# Editing an antibody against the RelE toxin

A tryptophan in the C-terminal tail of RelE, a bacterial addiction module toxin, is the landmark of this site. The antibody Fv discussed here lies across that tail and the short helix before it. All structures and binding changes come from computation, and none has been tested at the bench.

Target: MKVIGKGVINEFKAKHADARSQVDSWLAEAEAAVWETPAGVKQRYGSASIINSNVVFNIKGNAYRLWVKINYKNGVVLIKKAGTHNEYMKWSIE

Starting design: VH: EVKLVESGGGLVKPGGSLKLSCAASGFTLSRYTMSWIRQTPEKRLEWVATIKPLGDEKYYPDSVKGRFTISKDNARNTLYLQMSSLRSGDTALYYCTRLADNPTEMDVWGQGTTVTVSS VL: DVLMTQTPLSLPVSLGDQASISCRSSQSSLYGDPDDDFEWYLQKPGQSPKLLIYKASNRVSGVPDRFSGSGSGTDFTLKISRVEAEDLGVYYCFQINGSTLTFGSGTKLEIK

Structure prediction before any mutation:
């Protein structure tokens, strides 16, 4: 997948050094992946929440959340937000 | 104008049931995390339920878990709170809320609807 | 359970006075967020609560700079440098901790 909006996770990693390796692993997998449907995402990331084009990944168990939008037709992942579980409790989606 | 209007409150006997409604206008309810918060006669604020966008996750405090159900109808742009096994401690003014996600959005509260649980 | 204890419960002041309200959480944030998920709300008479301060110290747009929040961990303070009539009402602290939303007991700010 082509991943755009990486500034979001770069800021997140600067603030949350304990999540850095798991975010880097997620990014490497997303860039290498061919997710053609939500089922492909769910097969690899069984705990991910999927709402239309919106996907919320867990990072470091329940500590952090990563919200993306996926265009499955064009193979694009847009990073929207990254934050703690507490921040996630107030997130809105597009 | 962004607005929330609660309705469906009233007098109910202990053990009874009641369903509250919250009509949203000026925004699309399905895009936001929504909550019910109640204010007791002693003026304490108590959280009672949260629903994530599209209704995929719901959260409750232990005090209401198993008795209250938050839900929404996206076509009607309306939030609900189904209450059952009501107790005198559930007597309160019930607010529907959209809590602020970030500094560019303000939190939104309705005016509330009163539930009185009394013999 | 998280308990949020506010002091004082009632705060009578004269207009122009400084006011200070304290809030203590029984438990720090579960996820160690350095910004703490701590907020202050004001409920004016006959109105619903409104957010004043988020992330312990940040004013919501339109909130006057005479309001200031401080603190971290479990101890938080709201100060009003010069109380005006529009500041009267009940102040609540608030914290998100895990999946739980908790309000403080409230502090009534009123004129002597």

Numbering is sequential along each chain. Antibody residues are marked heavy or light, and unmarked residues belong to the target.

Initially, the heavy chain meets the stretch from Y88 to I93, while the light chain gathers around N86 and forms salt bridges with E87 and K90. Each round is compared with the working design, the best so far.

## Round 1: heavy T33M

Heavy T33M is predicted to weaken binding sharply and is dropped. The CDR-H1 threonine hydrogen-bonds to the W91 backbone, whereas methionine yields no reliable model of the complex. A longer side chain without a hydroxyl may fit poorly so close to the target's main chain.

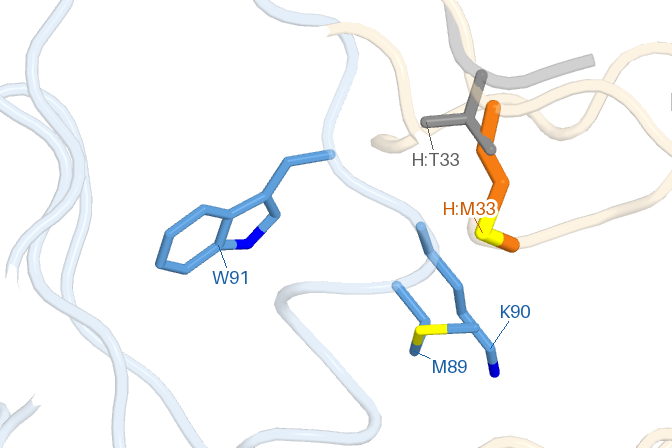
Heavy T33M near M89, K90 and W91, with the old side chain gray, the new one orange and the target blue. These views use one predicted model apiece and draw its polar contacts as dashes; a bond that most other predictions lack is treated as absent in the text.

## Round 2: heavy K52M and N102G

Predicted affinity is higher with heavy K52M and N102G, and both enter the working design. In CDR-H2, lysine lies against Y88 and hydrogen-bonds to its backbone. Methionine gives up that bond but touches both Y88 and M89, plausibly a good match for two largely nonpolar neighbors. Heavy T33 switches its hydrogen bond from the W91 backbone to that of M89.

Neither residue at heavy 102 makes a lasting contact, though glycine could relax CDR-H3, so the credit cannot be divided.

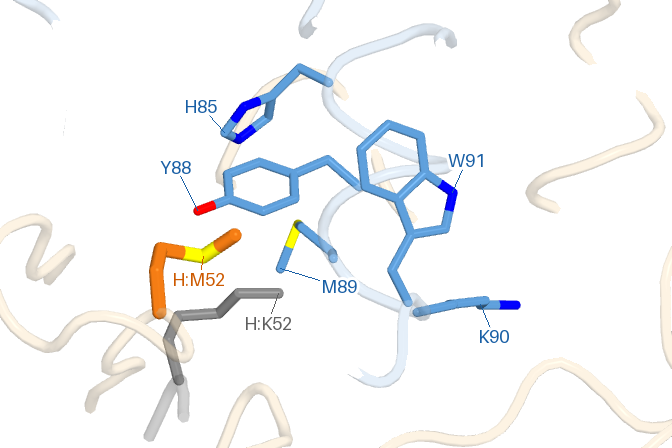
Heavy K52M beside Y88 and M89.

## Round 3: heavy M52K and light F38L

Heavy M52K with light F38L ranks worse, and neither is kept. Lysine regains its bond to the Y88 backbone, but heavy 52 and heavy T33 both lose M89. Light 38 has no steady target contact either way. This supports methionine at heavy 52, although the second edit clouds the comparison.

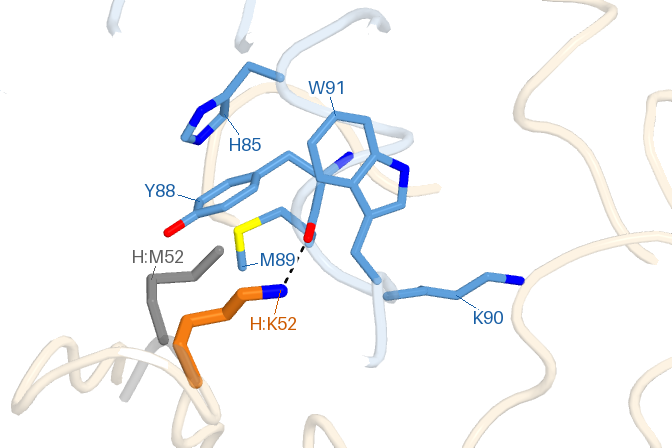
Heavy M52K beside Y88 and M89.

## Round 4: heavy D56S and light I96V

Together, heavy D56S and light I96V are predicted to be strongly deleterious and are discarded. Serine in CDR-H2 keeps the hydrogen bond to S49 but loses aspartate's packing there. Valine in CDR-L3 still touches N86 and adds a hydrogen bond through its own backbone. Such modest changes do not explain so large a drop.

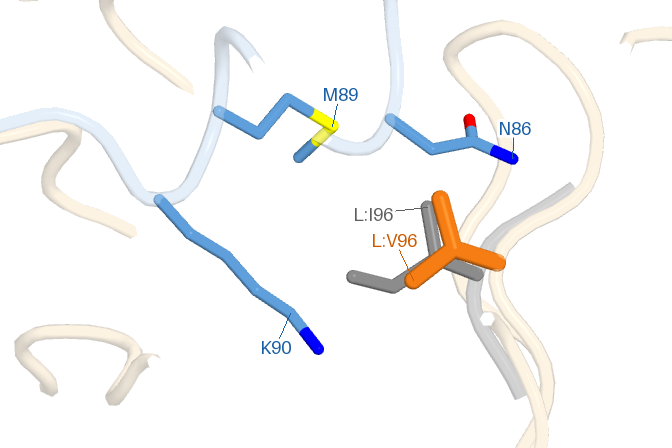
Light I96V near N86, M89 and K90.

## Round 5: heavy L99F

Heavy L99F lowers predicted affinity, so leucine stays. Leucine only grazes M89 from CDR-H3, and phenylalanine rests against it. However, the salt bridge between light E39 and K90 disappears, so the ring may gain its contact by disturbing its surroundings.

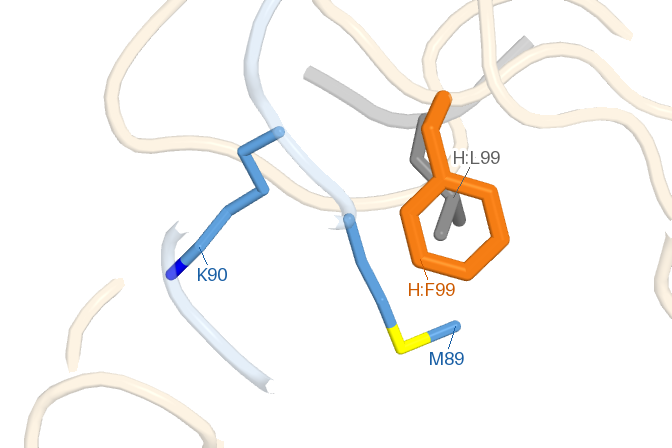
Heavy L99F beside M89 and K90.

## Round 6: light S29R

Light S29R is predicted to be neutral and is not adopted. The CDR-L1 serine hydrogen-bonds to N86, which arginine merely brushes. That bond appears dispensable.

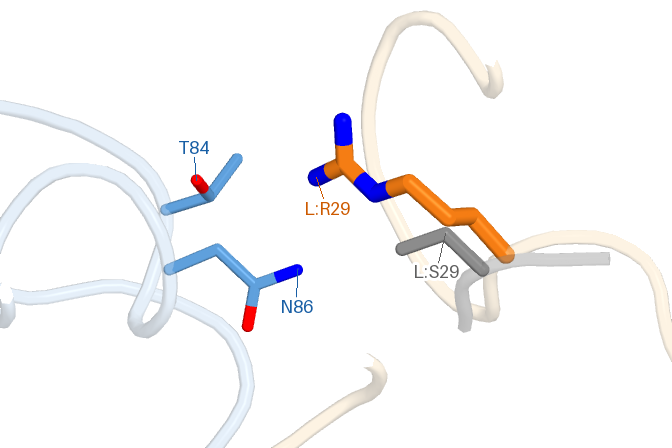
Light S29R near T84 and N86.

## Round 7: heavy T33N and L54S

The pair heavy T33N and L54S ranks far worse and is dropped. No trustworthy pose emerges. The edits replace the threonine that holds M89 and the CDR-H2 leucine that covers S49, I50 and I51. Either could be responsible, though round 1 already suggests that heavy 33 is sensitive.

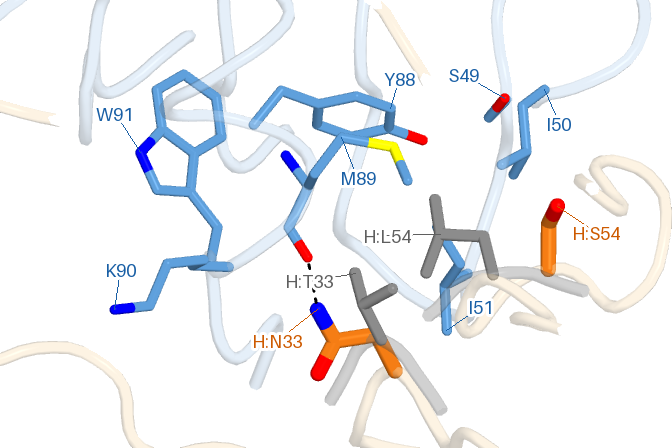
Heavy L54S and T33N near S49 to I51 and Y88 to W91.

## Round 8: heavy M52I

With heavy M52I, predicted affinity is much lower, and methionine stays. Its contacts with Y88 and M89 give way to a complex that cannot be modelled with confidence. Isoleucine is also hydrophobic but branches next to the backbone, so shape probably matters here.

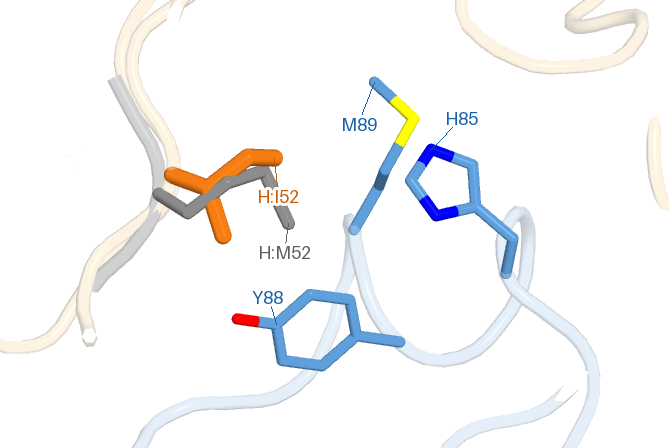
Heavy M52I near H85, Y88 and M89.

## Round 9: light Y31W

Light Y31W is predicted to weaken binding and is set aside. The CDR-L1 tyrosine sits on A63 and T84, while tryptophan sits on N62, A63 and H85. The larger ring may settle less well, but the contacts give no clear cause.

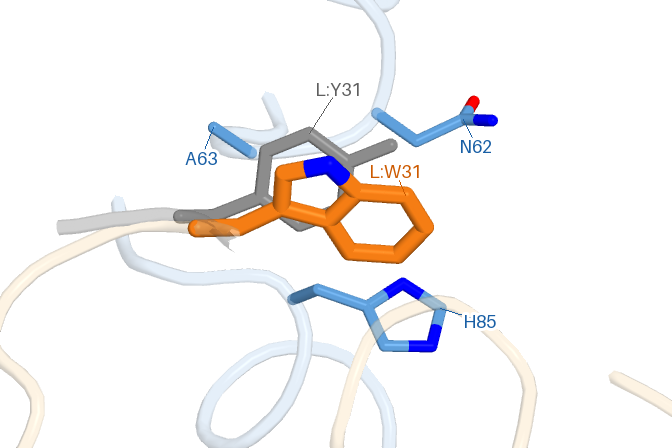
Light Y31W near N62, A63 and H85.

## Round 10: heavy R31Y and Y32L

Heavy R31Y with Y32L ranks about the same, leaving the working design unchanged. Heavy 31 still touches I93 and E94 and keeps its backbone-to-backbone bond with I93, while heavy 32 still touches S92. A main-chain bond needs no particular side chain, which may explain the tolerance in this part of CDR-H1.

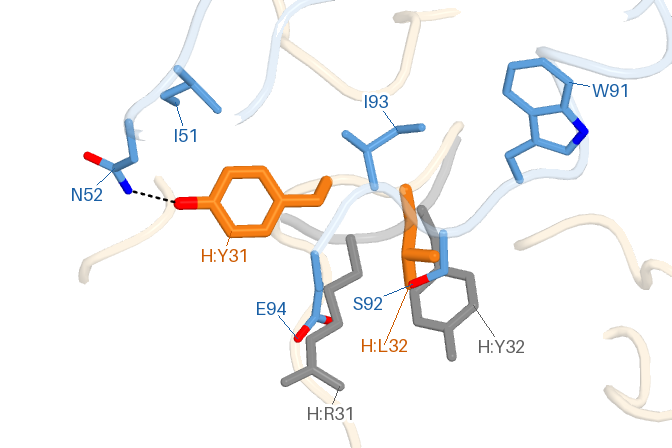
Heavy R31Y and Y32L along S92, I93 and E94.

## Round 11: heavy L54G and light D37L

Predicted affinity hardly moves with heavy L54G and light D37L, and neither is kept. Glycine gives up most of leucine's contact with the S49 to I51 strand, and heavy D56 loses S49. Leucine at light 37 touches N86 without aspartate's hydrogen bond. New bonds from heavy D101 and heavy D107 to K90 may compensate. A large side chain at heavy 54 is apparently not essential.

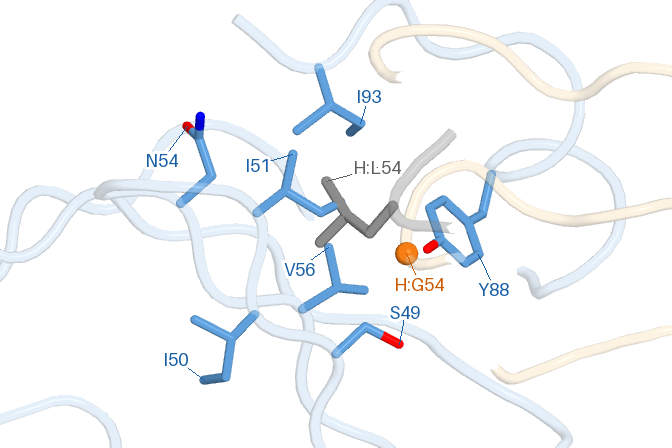
Heavy L54G near S49, I50 and I51.

## Round 12: heavy L54H

Heavy L54H is predicted to be highly deleterious and is dropped. Leucine lies along S49 to I51, but histidine gives no dependable pose. Since glycine is tolerated in round 11, a poorly fitting polar ring is a likelier cause than lost packing alone.

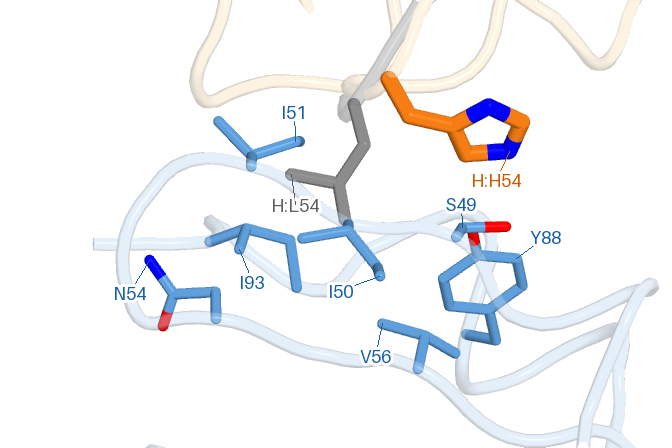
Heavy L54H near S49, I50 and I51.

## Round 13: heavy S30W and D101E

Heavy S30W plus D101E ranks worse and is discarded. Tryptophan reaches I51 and I93 from CDR-H1, where serine has no steady contact. In CDR-H3, aspartate just skims K90, while glutamate engages it and forms a salt bridge with K81. Heavy R31 loses E94, but the mostly favorable-looking changes leave the result unexplained.

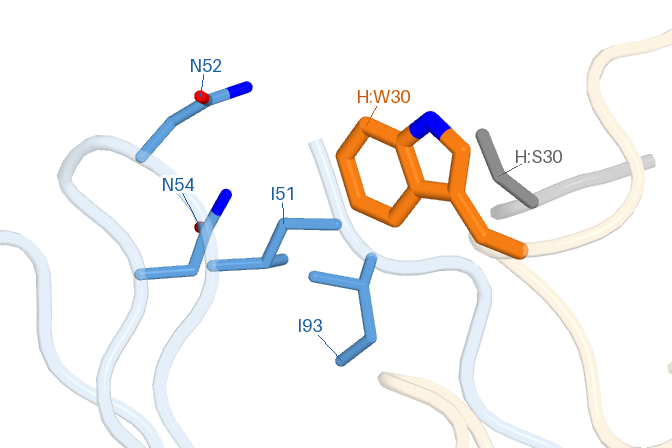
Heavy S30W near I51 and I93.

## Round 14: heavy M52V

Heavy M52V is predicted to weaken binding, so methionine remains. Valine keeps Y88 but loses M89, as lysine does. Taken with isoleucine, this suggests that the position suits a long, unbranched, nonpolar side chain.

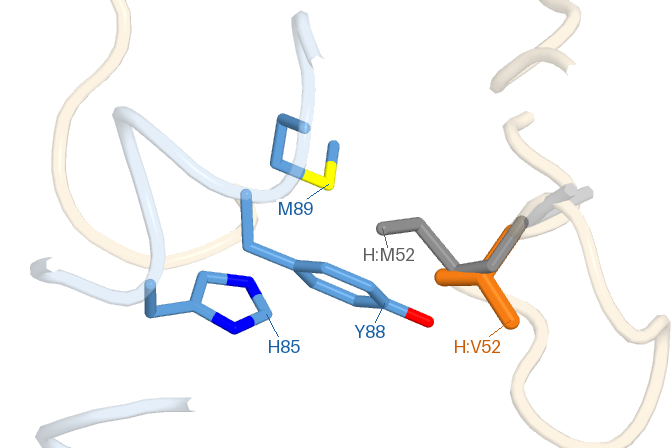
Heavy M52V near H85, Y88 and M89.

## Round 15: heavy E105S

Heavy E105S is predicted to strengthen binding and joins the working design. This CDR-H3 position has little direct contact, with glutamate grazing S92 and serine grazing K90. Elsewhere, heavy D101 gains a salt bridge with K81 and heavy E57 hydrogen-bonds to Y88, while light E39 loses its bridge to K90. The benefit is probably indirect, perhaps from the loop resettling with one less negative charge.

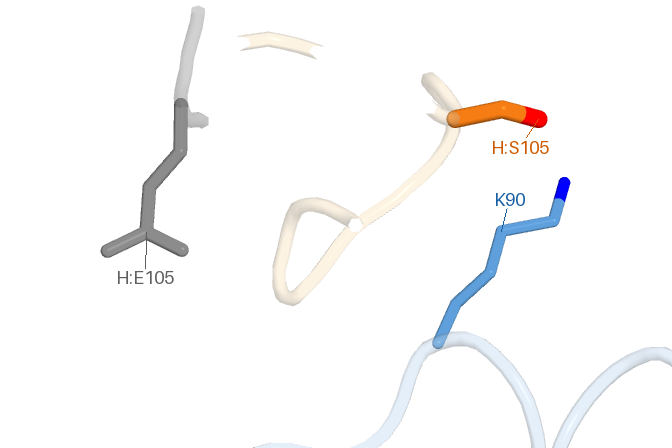
Heavy E105S near K90.

## Round 16: light P34D

Light P34D is predicted to be beneficial and is carried forward. The CDR-L1 proline has no steady contact, whereas aspartate hydrogen-bonds to T84 and rests against T84 and N86. Light D33 also reaches H16. These gains, perhaps helped by a freer backbone, seem to outweigh the nearby like charge of E87 and the loss of light S29's bond to N86.

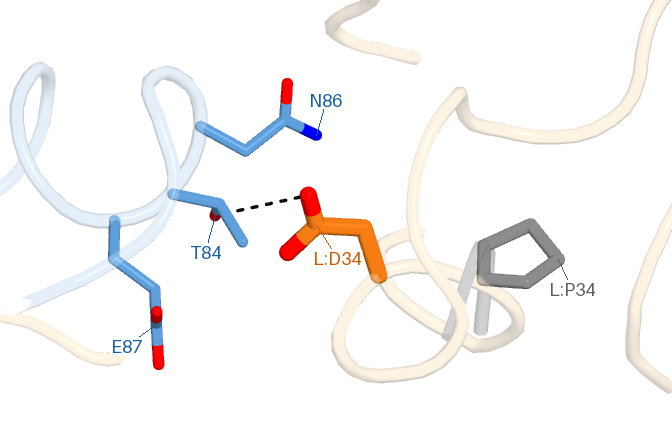
Light P34D near T84, N86 and E87.

## What this target wants from a binder

The best design carries heavy K52M, N102G and E105S with light P34D. It has a confidently modelled interface and ranks far better than the start.

Final design: VH: EVKLVESGGGLVKPGGSLKLSCAASGFTLSRYTMSWIRQTPEKRLEWVATIMPLGDEKYYPDSVKGRFTISKDNARNTLYLQMSSLRSGDTALYYCTRLADGPTSMDVWGQGTTVTVSS VL: DVLMTQTPLSLPVSLGDQASISCRSSQSSLYGDDDDDFEWYLQKPGQSPKLLIYKASNRVSGVPDRFSGSGSGTDFTLKISRVEAEDLGVYYCFQINGSTLTFGSGTKLEIK

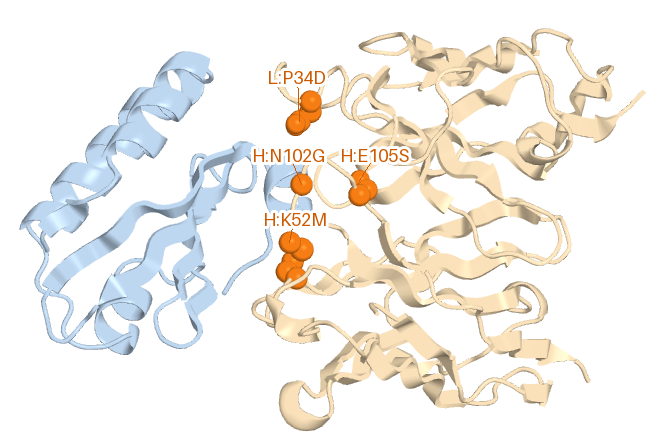
The final complex, with the target pale blue, the binder pale orange and the changed side chains as orange spheres.

At Y88 and M89, the predictions favor flexible, nonpolar methionine at heavy 52, with small, hydrogen-bonding threonine at heavy 33 and leucine at heavy 99. Along the T84 to N86 edge, they favor tyrosine at light 31 and an acceptor such as aspartate at light 34.

In the final model, acidic residues also meet the target's positive charges: heavy E57 pairs with R65, heavy D101 with K81 and light D37 with K90. Backbone bonds come from heavy 31, 102 and 103 and light 96 and 98. Serine is preferred over glutamate at heavy 105, and heavy D56 and light I96 are safest retained, since changing both is predicted to cost heavily.

The predictions argue against branched side chains at heavy 52, methionine at heavy 33, histidine at heavy 54, and bulkier replacements at heavy 99 or light 31. Added contacts alone do not reliably raise predicted affinity.